# Reading a minibinder's interface with a Toprim domain-containing protein

An aspartate projects from a helix of the target into a cluster of polar binder side chains, with a hydrophobic patch and an exposed strand nearby. The target is a Toprim domain-containing protein from Anaerovibrio, and its partner here is a 91-residue minibinder.

Target sequence: MEKKFMNKMDDMELDMVVGGARVYLVTKIRNHLGIVDYHVAQGNYDGDMKDLDKLAEAGKIDELRKKAKMRDNGMLRPGVGLDFIKNMREEGKHVIIIEGRYD

Starting binder sequence: MKVRVIIIKDGKTEIVDLDLEPGKDRKTIKVILDPKDPKNTLELHVMVTKNGNPFLYIDTDNEDYGFFQHVYEDKNGEWTIKVTVKKEEEQ

A model of the two together, with the target as the first chain:
């Protein structure tokens, strides 16, 4: 009886591991007035997240987006953007933050 | 806290007005992407953080559709999340 209980809970935990790994690309965009908006793209990547980190560090953003099959998620105001980043990281999602150009 | 969600898909606009308790409430809005295939559903998860900041995150396995949210506070202090849903043109 106790073993069945534990197996049920273990099965639920295993379900969280099955899907692909979610990754967010957050681009900080400063406009001419100094206001920073957060552009968010979301994707999934089955490989090592360090691969994506290296692409971001090298400025190869188009390659990063293709490799992770990224799609745009939205544009967030600064307070909302910071809360988004914090929330997604607390949920165990990978978040890559880069600087963008204003316009 | 009042949050207005504006959903734009295929040139049509739908408005969902929500009242969410910051830090506690989460509402899921289901958008049917293809009426002939009901498993083609977009789930929009709307929440308000304990800091009073609303946002939406999108959970779908459908790779054919893109989404774009824009979250803003209007001049009256009321929050709006505008979501545009469109089919992606892929290579």
């Amino acid at each position: 009886m106790e073993k069945k209980f534990m197996n049920k809970m273990d099965d639920m935990e295993l379900d969280m591991v099955v899907g692909g790994a979610r990754v967010y690309l957050v681009t900080k965009i400063r406009n001419h007035l100094g206001i920073v908006d957060y552009h968010v793209a979301q994707g999934n990547y089955d490989g090592d997240m360090k691969d994506l980190d290296k692409l971001a560090e090298a400025g190869k953003i188009d390659e990063l987006r293709k490799k992770a099959k990224m799609r745009d998620n939205g544009m967030l105001r600064p307070g909302v953007g910071l809360d988004f980043i914090k929330n997604m990281r607390e949920e165990g999602k990978h978040v890559i933050i880069i600087e963008g150009r204003y316009d | 806290m009042k949050v207005r969600v504006i959903i734009i898909k295929d040139g049509k606009t739908e408005i969902v007005d929500l009242d969410l308790e910051p830090g506690k409430d989460r509402k899921t809005i289901k958008v049917i992407l293809d009426p002939k295939d009901p498993k083609n559903t977009l789930e929009l998860h709307v929440m308000v953080t304990k800091n009073g900041n609303p946002f939406l995150y999108i959970d779908t396995d459908n790779e054919d559709y893109g989404f774009f949210q824009h979250v803003y506070e209007d001049k009256n202090g009321e929050w709006t999340i505008k979501v545009t849903v469109k089919k992606e043109e892929e290579q």

Every structure described here, like every gain, loss or neutral effect, is a computational estimate rather than a measurement. Each design makes changes to the parent, meaning the best binder so far.

## The strand pairing and its neighbours

Binder Phe68, in strand 6, lies against target His39, Gly74 and Met75, while binder Glu88, in a loop, has no steady partner on the target. What would you expect from Phe68→Arg/Glu88→Pro?

Prediction: Expect weaker binding. The model finds no reliable placement for this design. A flexible, charged arginine may be a poor substitute for a flat ring lying over a glycine, though the proline could also contribute.

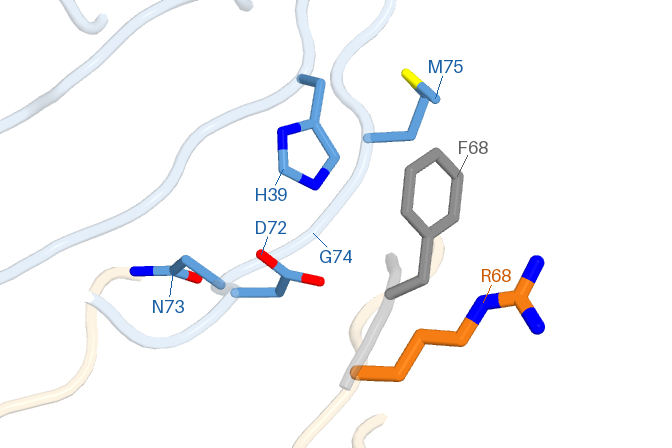
Phe68→Arg, with the old side chain gray, the new one orange, and target His39, Asp72, Asn73, Gly74 and Met75 blue. Only one of the repeated predictions is pictured each time, with dashes for its possible hydrogen bonds; a bond that most other predictions lack is treated as absent in the text.

Next to binder Phe68, Phe67 rests on target Arg71. Is Phe67→Trp/Phe68→Leu, which keeps both positions hydrophobic, worth making?

Prediction: Probably not, as binding is expected to fall. The docking becomes uncertain. Shape may matter as well as hydrophobicity, but the larger ring at 67 and the lost ring at 68 cannot be judged separately.

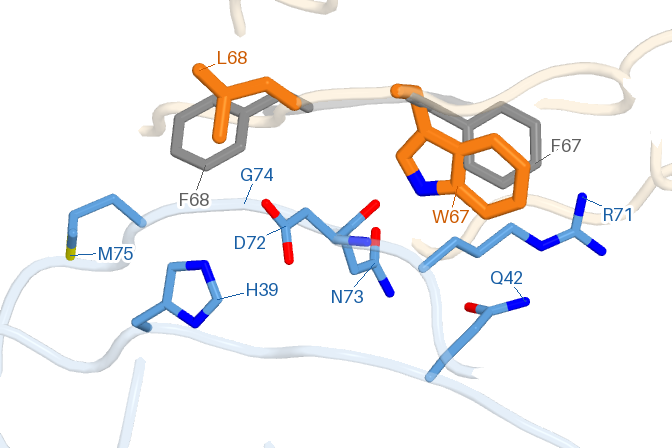
Phe67→Trp/Phe68→Leu laid onto the parent's pose, with target His39, Gln42, Arg71, Asp72, Asn73, Gly74 and Met75.

Binder Gln69 pairs its backbone with those of target Asn73 and Met75. It also forms a side-chain hydrogen bond with Asn73 and touches target Leu76. Would you expect Gln69→Trp to loosen the binder's hold?

Prediction: Yes, the modelled hold loosens. No convincing complex emerges, perhaps because a bulky indole cannot fit where the two strands meet.

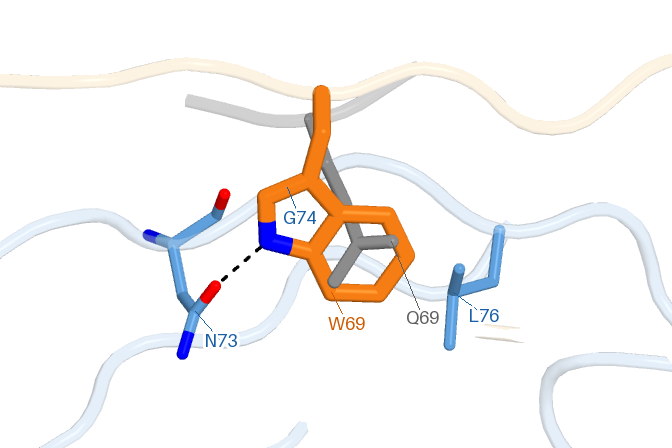
Gln69→Trp beside target Asn73, Gly74 and Leu76.

Binder loop residue Asn51 hydrogen-bonds to the helix aspartate, target Asp83, while binder Phe68 covers target Gly74. In which direction does binding move with Asn51→Arg/Phe68→Gln?

Prediction: Computed binding goes down, and the binder's position is unresolved. Arginine could in principle pair with aspartate, but it may be too long here, or losing the ring may outweigh any benefit.

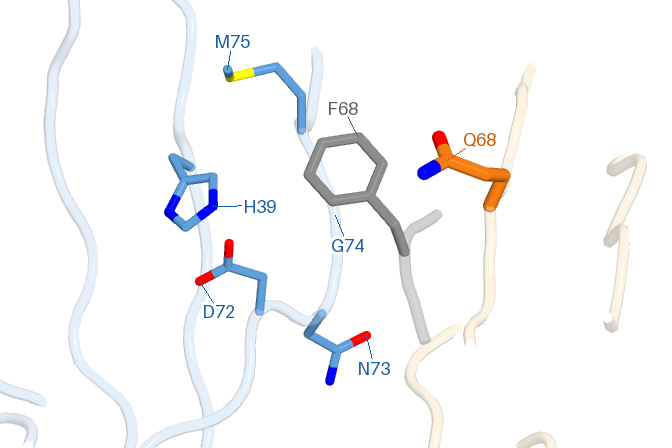
Phe68→Gln with target His39, Asp72, Asn73, Gly74 and Met75.

Binder Leu56, in strand 5, only grazes target Phe84. Does Leu56→Phe/Phe68→Ile, which adds a ring there and removes the one over target Gly74, bind more tightly or more loosely than the parent?

Prediction: More loosely, according to the model, with no dependable arrangement to inspect. Isoleucine suits strands, but its branched shape may not reproduce a flat aromatic face. The effect of Phe56 alone is unknown.

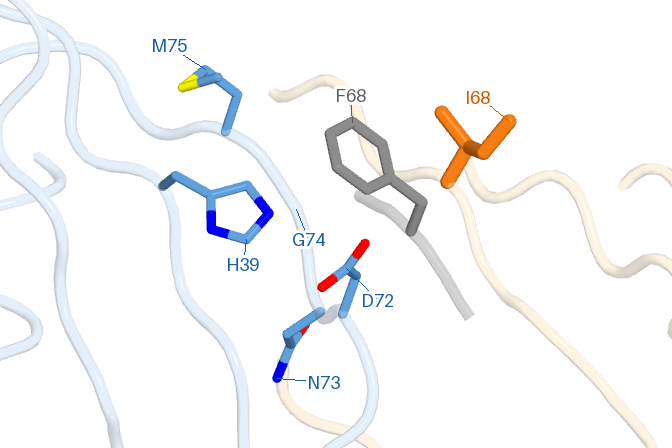
Phe68→Ile with target His39, Asp72, Asn73, Gly74 and Met75.

Binder Met47, in strand 4, brushes target Asn87, and binder Val71, in strand 6, sits against target Leu76 and Val80. What does Met47→Tyr/Val71→Tyr do to affinity?

Prediction: It lowers the expected affinity, so the starting binder remains the parent. This design cannot be docked with confidence. Tyrosine may crowd the space that valine fills, although either change could be responsible.

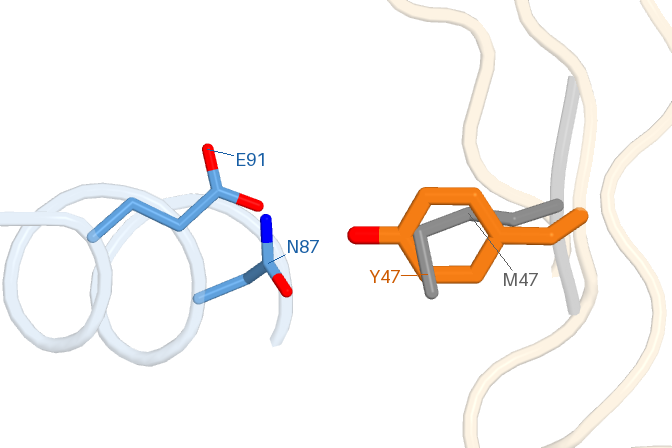
Met47→Tyr laid onto the parent's pose, near target Asn87 and Glu91.

## The binder's outer surface

Binder Glu14, in strand 2, makes no lasting contact with the target. What would you expect from the charge reversal Glu14→Arg?

Prediction: Expect much stronger binding, and this design becomes the parent. Arg14 makes no lasting contact either, but the interface shifts elsewhere. Binder Phe55 reaches target Val80, and binder Ile58 moves its backbone hydrogen bond from target Gln42 to Arg22 while leaning on Gln42. Binder Asp59 loses its salt bridge to target Arg22, and binder Gln69 its side-chain bond with target Asn73. These exchanges do not clearly explain so large a gain. An indirect effect through charge or folding is possible.

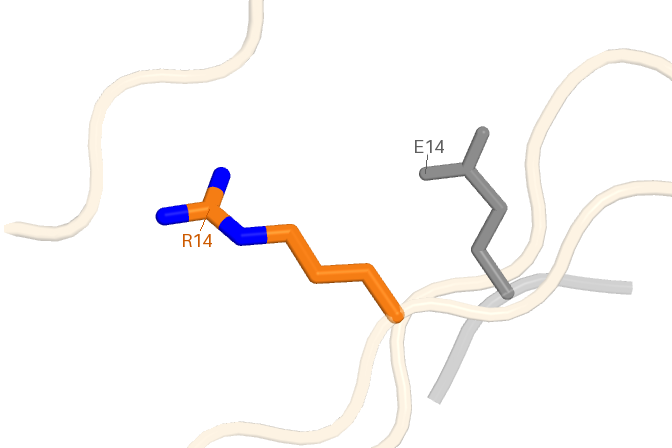
Glu14→Arg, with no target residue near enough to be drawn.

## The helix face and flanking loops

Binder Phe55, in strand 5, nestles among target Val80, Phe84, Asn87 and Met88. Is Phe55→Asn worth making?

Prediction: Probably not, as binding is predicted to fall sharply. Asn55 touches target Asp83 and hydrogen-bonds to the backbone of target Phe84. Among other shifts, binder Asp61 loses its links to target Arg22 and Gln42. A small amide apparently cannot replace a ring covering this largely hydrophobic patch.

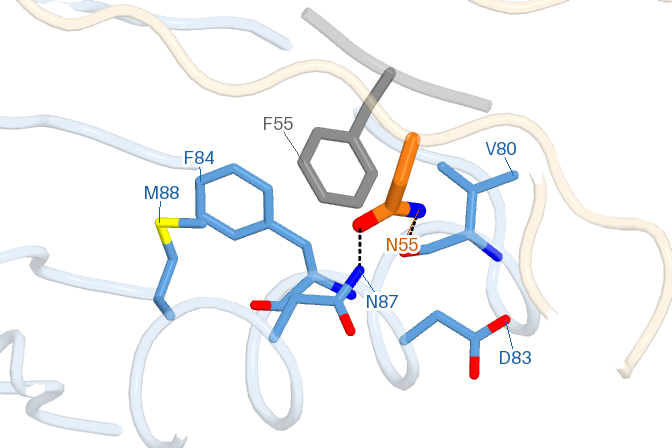
Phe55→Asn among target Val80, Asp83, Phe84, Asn87 and Met88.

In the current parent, binder Glu88 forms a salt bridge with target Arg71, and binder His70, in strand 6, just reaches target Met75. Would you expect His70→Leu/Glu88→Gln to loosen the hold?

Prediction: Yes, the modelled hold loosens greatly, and no trustworthy complex remains. Removing the charge that pairs with target Arg71 is a plausible cause, though this design does not isolate it.

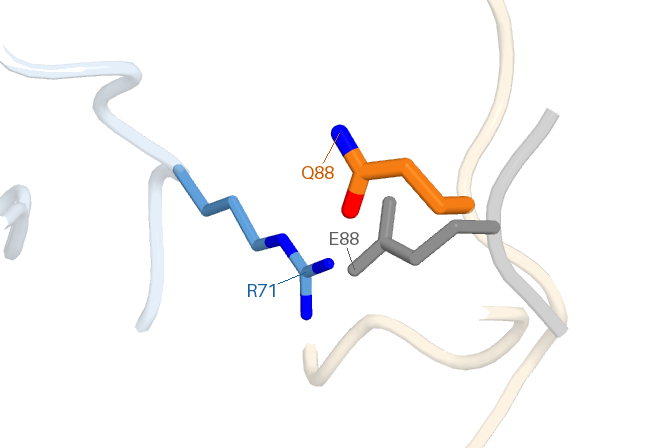
Glu88→Gln laid onto the parent's pose, beside target Arg71.

Binder Asn53, in strand 5, touches target Val80 and hydrogen-bonds to target Asp83 and the backbone of Gly79. Binder Asn62, in a loop, makes a backbone hydrogen bond to target Arg71. Which way does binding move with Asn53→Gly/Asn62→Trp?

Prediction: Computed binding drops steeply, leaving the placement in doubt. Glycine removes a hydrogen-bonding side chain and may make the strand more flexible, while tryptophan may disturb the loop.

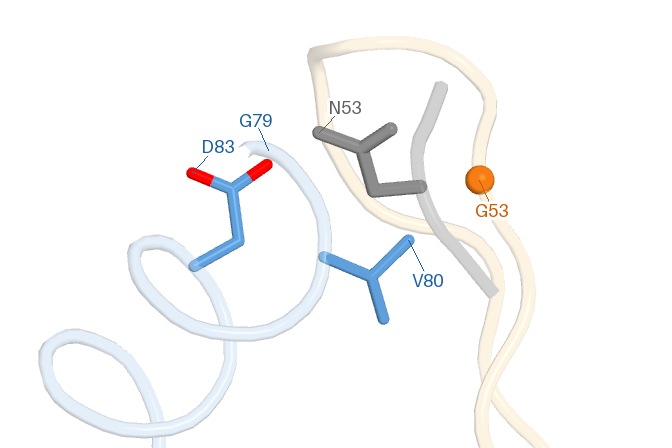
Asn53→Gly with target Gly79, Val80 and Asp83.

Binder Tyr57, in strand 5, leans on target Met88, and binder His70 skims target Met75. Does Tyr57→Arg/His70→Leu bind more tightly or more loosely than the parent?

Prediction: More tightly in the model, so both changes join Arg14 in the new parent. Arg57 keeps the contact with target Met88 and adds a salt bridge to target Glu91, while Leu70 still only skims Met75. Binder Asp59 also regains its bridge to target Arg22.

Arginine seems well suited here, offering a hydrocarbon stem to methionine and a charged tip to glutamate, but neither change is tested alone. Since Leu70 is tolerated in this design, Glu88→Gln looks the likelier cause of the earlier loss.

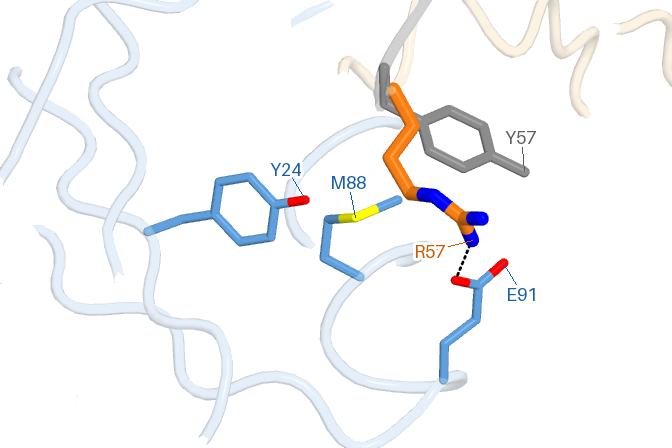
Tyr57→Arg with target Tyr24, Met88 and Glu91.

## Along the target from Arg71 to Arg77

Binder loop residue Glu63 lightly touches target Arg71, and binder Phe68 now contacts target His39, Asp72, Gly74 and Met75. What does Glu63→Asn/Phe68→Arg do to affinity?

Prediction: It greatly lowers the expected affinity, and no clear binding mode emerges. Every design that replaces Phe68 has fared worse, which suggests that the ring matters, although each also carries another change.

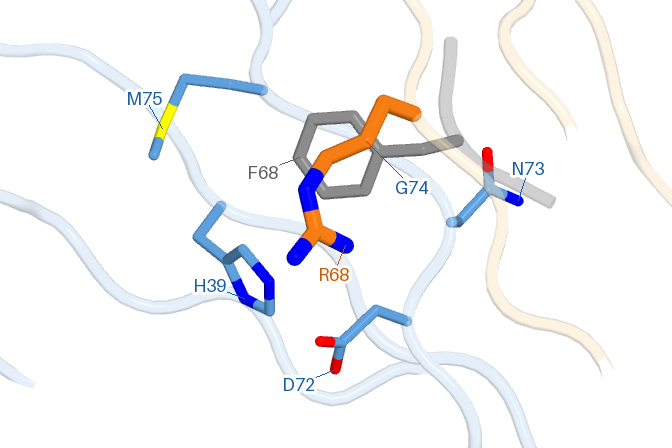
Phe68→Arg with target His39, Asp72, Asn73, Gly74 and Met75.

Binder Thr60, in a loop, grazes target Arg71, while binder Gln69 pairs with target Asn73 and Met75 and again has its side-chain bond with Asn73. What would you expect from Thr60→Glu/Gln69→Leu?

Prediction: Expect much weaker binding. The complex is too uncertain to read. Leucine, like tryptophan before it, lacks glutamine's amide, so position 69 may need a slender polar group. Glu60 could also contribute.

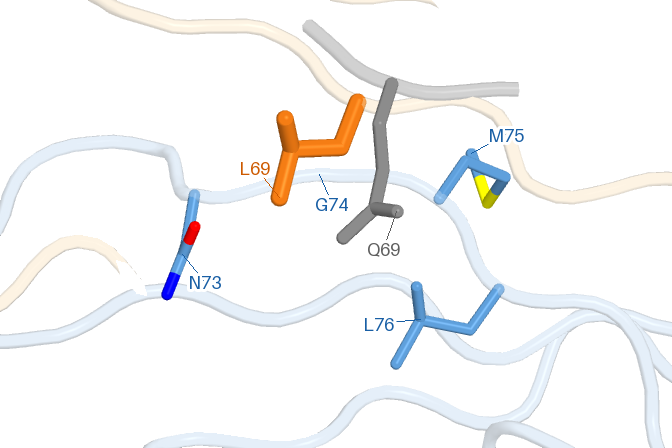
Gln69→Leu beside target Asn73, Gly74, Met75 and Leu76.

Binder Trp79, in strand 7, rests against target Arg77 and Val80. Is Trp79→Tyr worth making?

Prediction: Not for binding, since little difference is expected, and the parent stays. Tyr79 only brushes target Arg77, and binder Val71 loses contact with target Leu76. That these losses cost so little suggests some tolerance at this edge.

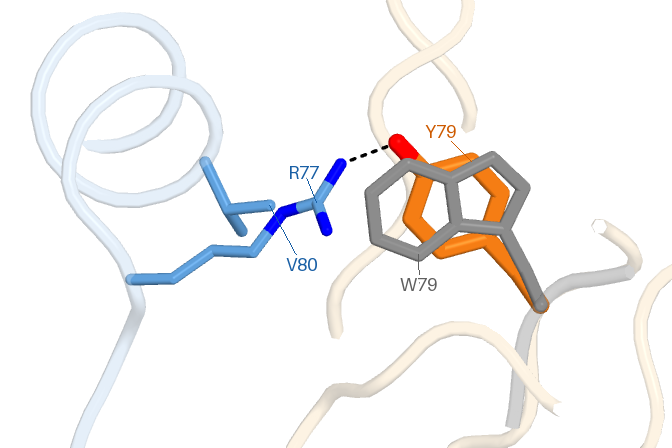
Trp79→Tyr with target Arg77 and Val80.

Binder Phe67 now lies against target Gln42, Arg71, Asp72 and Asn73, and binder Asn62 retains its backbone bond to target Arg71. Would you expect Asn62→Glu/Phe67→Gln to loosen the hold?

Prediction: Yes, the modelled hold is far looser, with no settled docking. Even polar neighbours may favor a broad ring to lie against. However, both positions have only been changed alongside another, so the cause stays open.

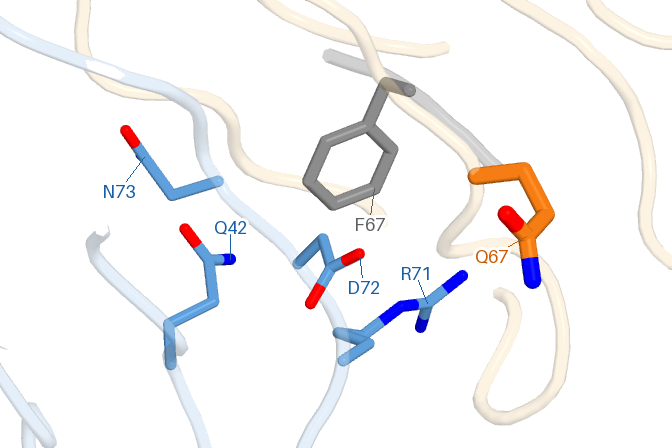
Phe67→Gln laid onto the parent's pose, with target Gln42, Arg71, Asp72 and Asn73.

Binder Glu63 has only its glancing contact with target Arg71. What does Glu63→Arg do to affinity?

Prediction: It leaves the computed affinity about the same and is not carried forward. Arg63 hydrogen-bonds to the backbone of target Lys69 and lies against target Arg71, bringing like charges together. These effects may cancel. Such tolerance also points toward Phe68→Arg as the likelier problem in Glu63→Asn/Phe68→Arg.

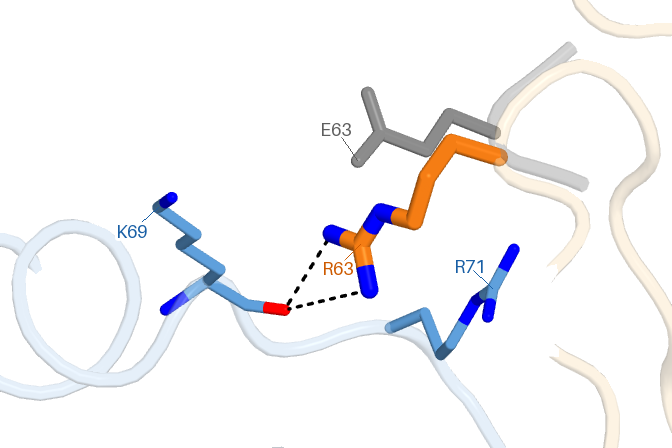
Glu63→Arg with target Lys69 and Arg71.

## The whole interface

The best design overall carries Glu14→Arg/Tyr57→Arg/His70→Leu. It is predicted to bind far better than the starting binder, and its interface is modelled with confidence.

Final binder sequence: MKVRVIIIKDGKTRIVDLDLEPGKDRKTIKVILDPKDPKNTLELHVMVTKNGNPFLRIDTDNEDYGFFQLVYEDKNGEWTIKVTVKKEEEQ

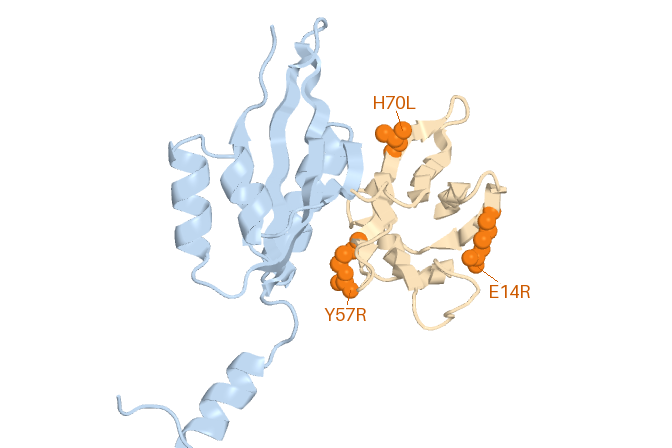
The whole final complex, with the target pale blue, the binder pale orange, and side chains that differ from the start as orange spheres.

Along the target's helix, the predictions favor an aromatic ring at binder position 55, covering target Val80, Phe84 and Met88. The small polar binder residues Thr49, Asn51 and Asn53 surround target Asp83. Binder Arg57, favored together with Leu70, spans target Met88 and Glu91.

Along the target's strands, they favor keeping binder Phe67 and Phe68 for flat packing, and Gln69 for its amide and its backbone pairing with target Asn73 and Met75. Binder Asp59 supplies a negative charge for target Arg22, Asn62 a backbone bond for target Arg71, and Val71 a compact hydrophobic group for target Leu76 and Val80. Away from the interface, arginine is strongly favored over glutamate at binder position 14, for reasons the contacts leave unclear.

Binder position 63 tolerates arginine, and position 79 tolerates tyrosine. The predictions disfavor designs that replace the interface phenylalanines, trade Gln69 for a hydrophobic residue, or alter the asparagines around target Asp83, though much of that evidence comes from paired changes.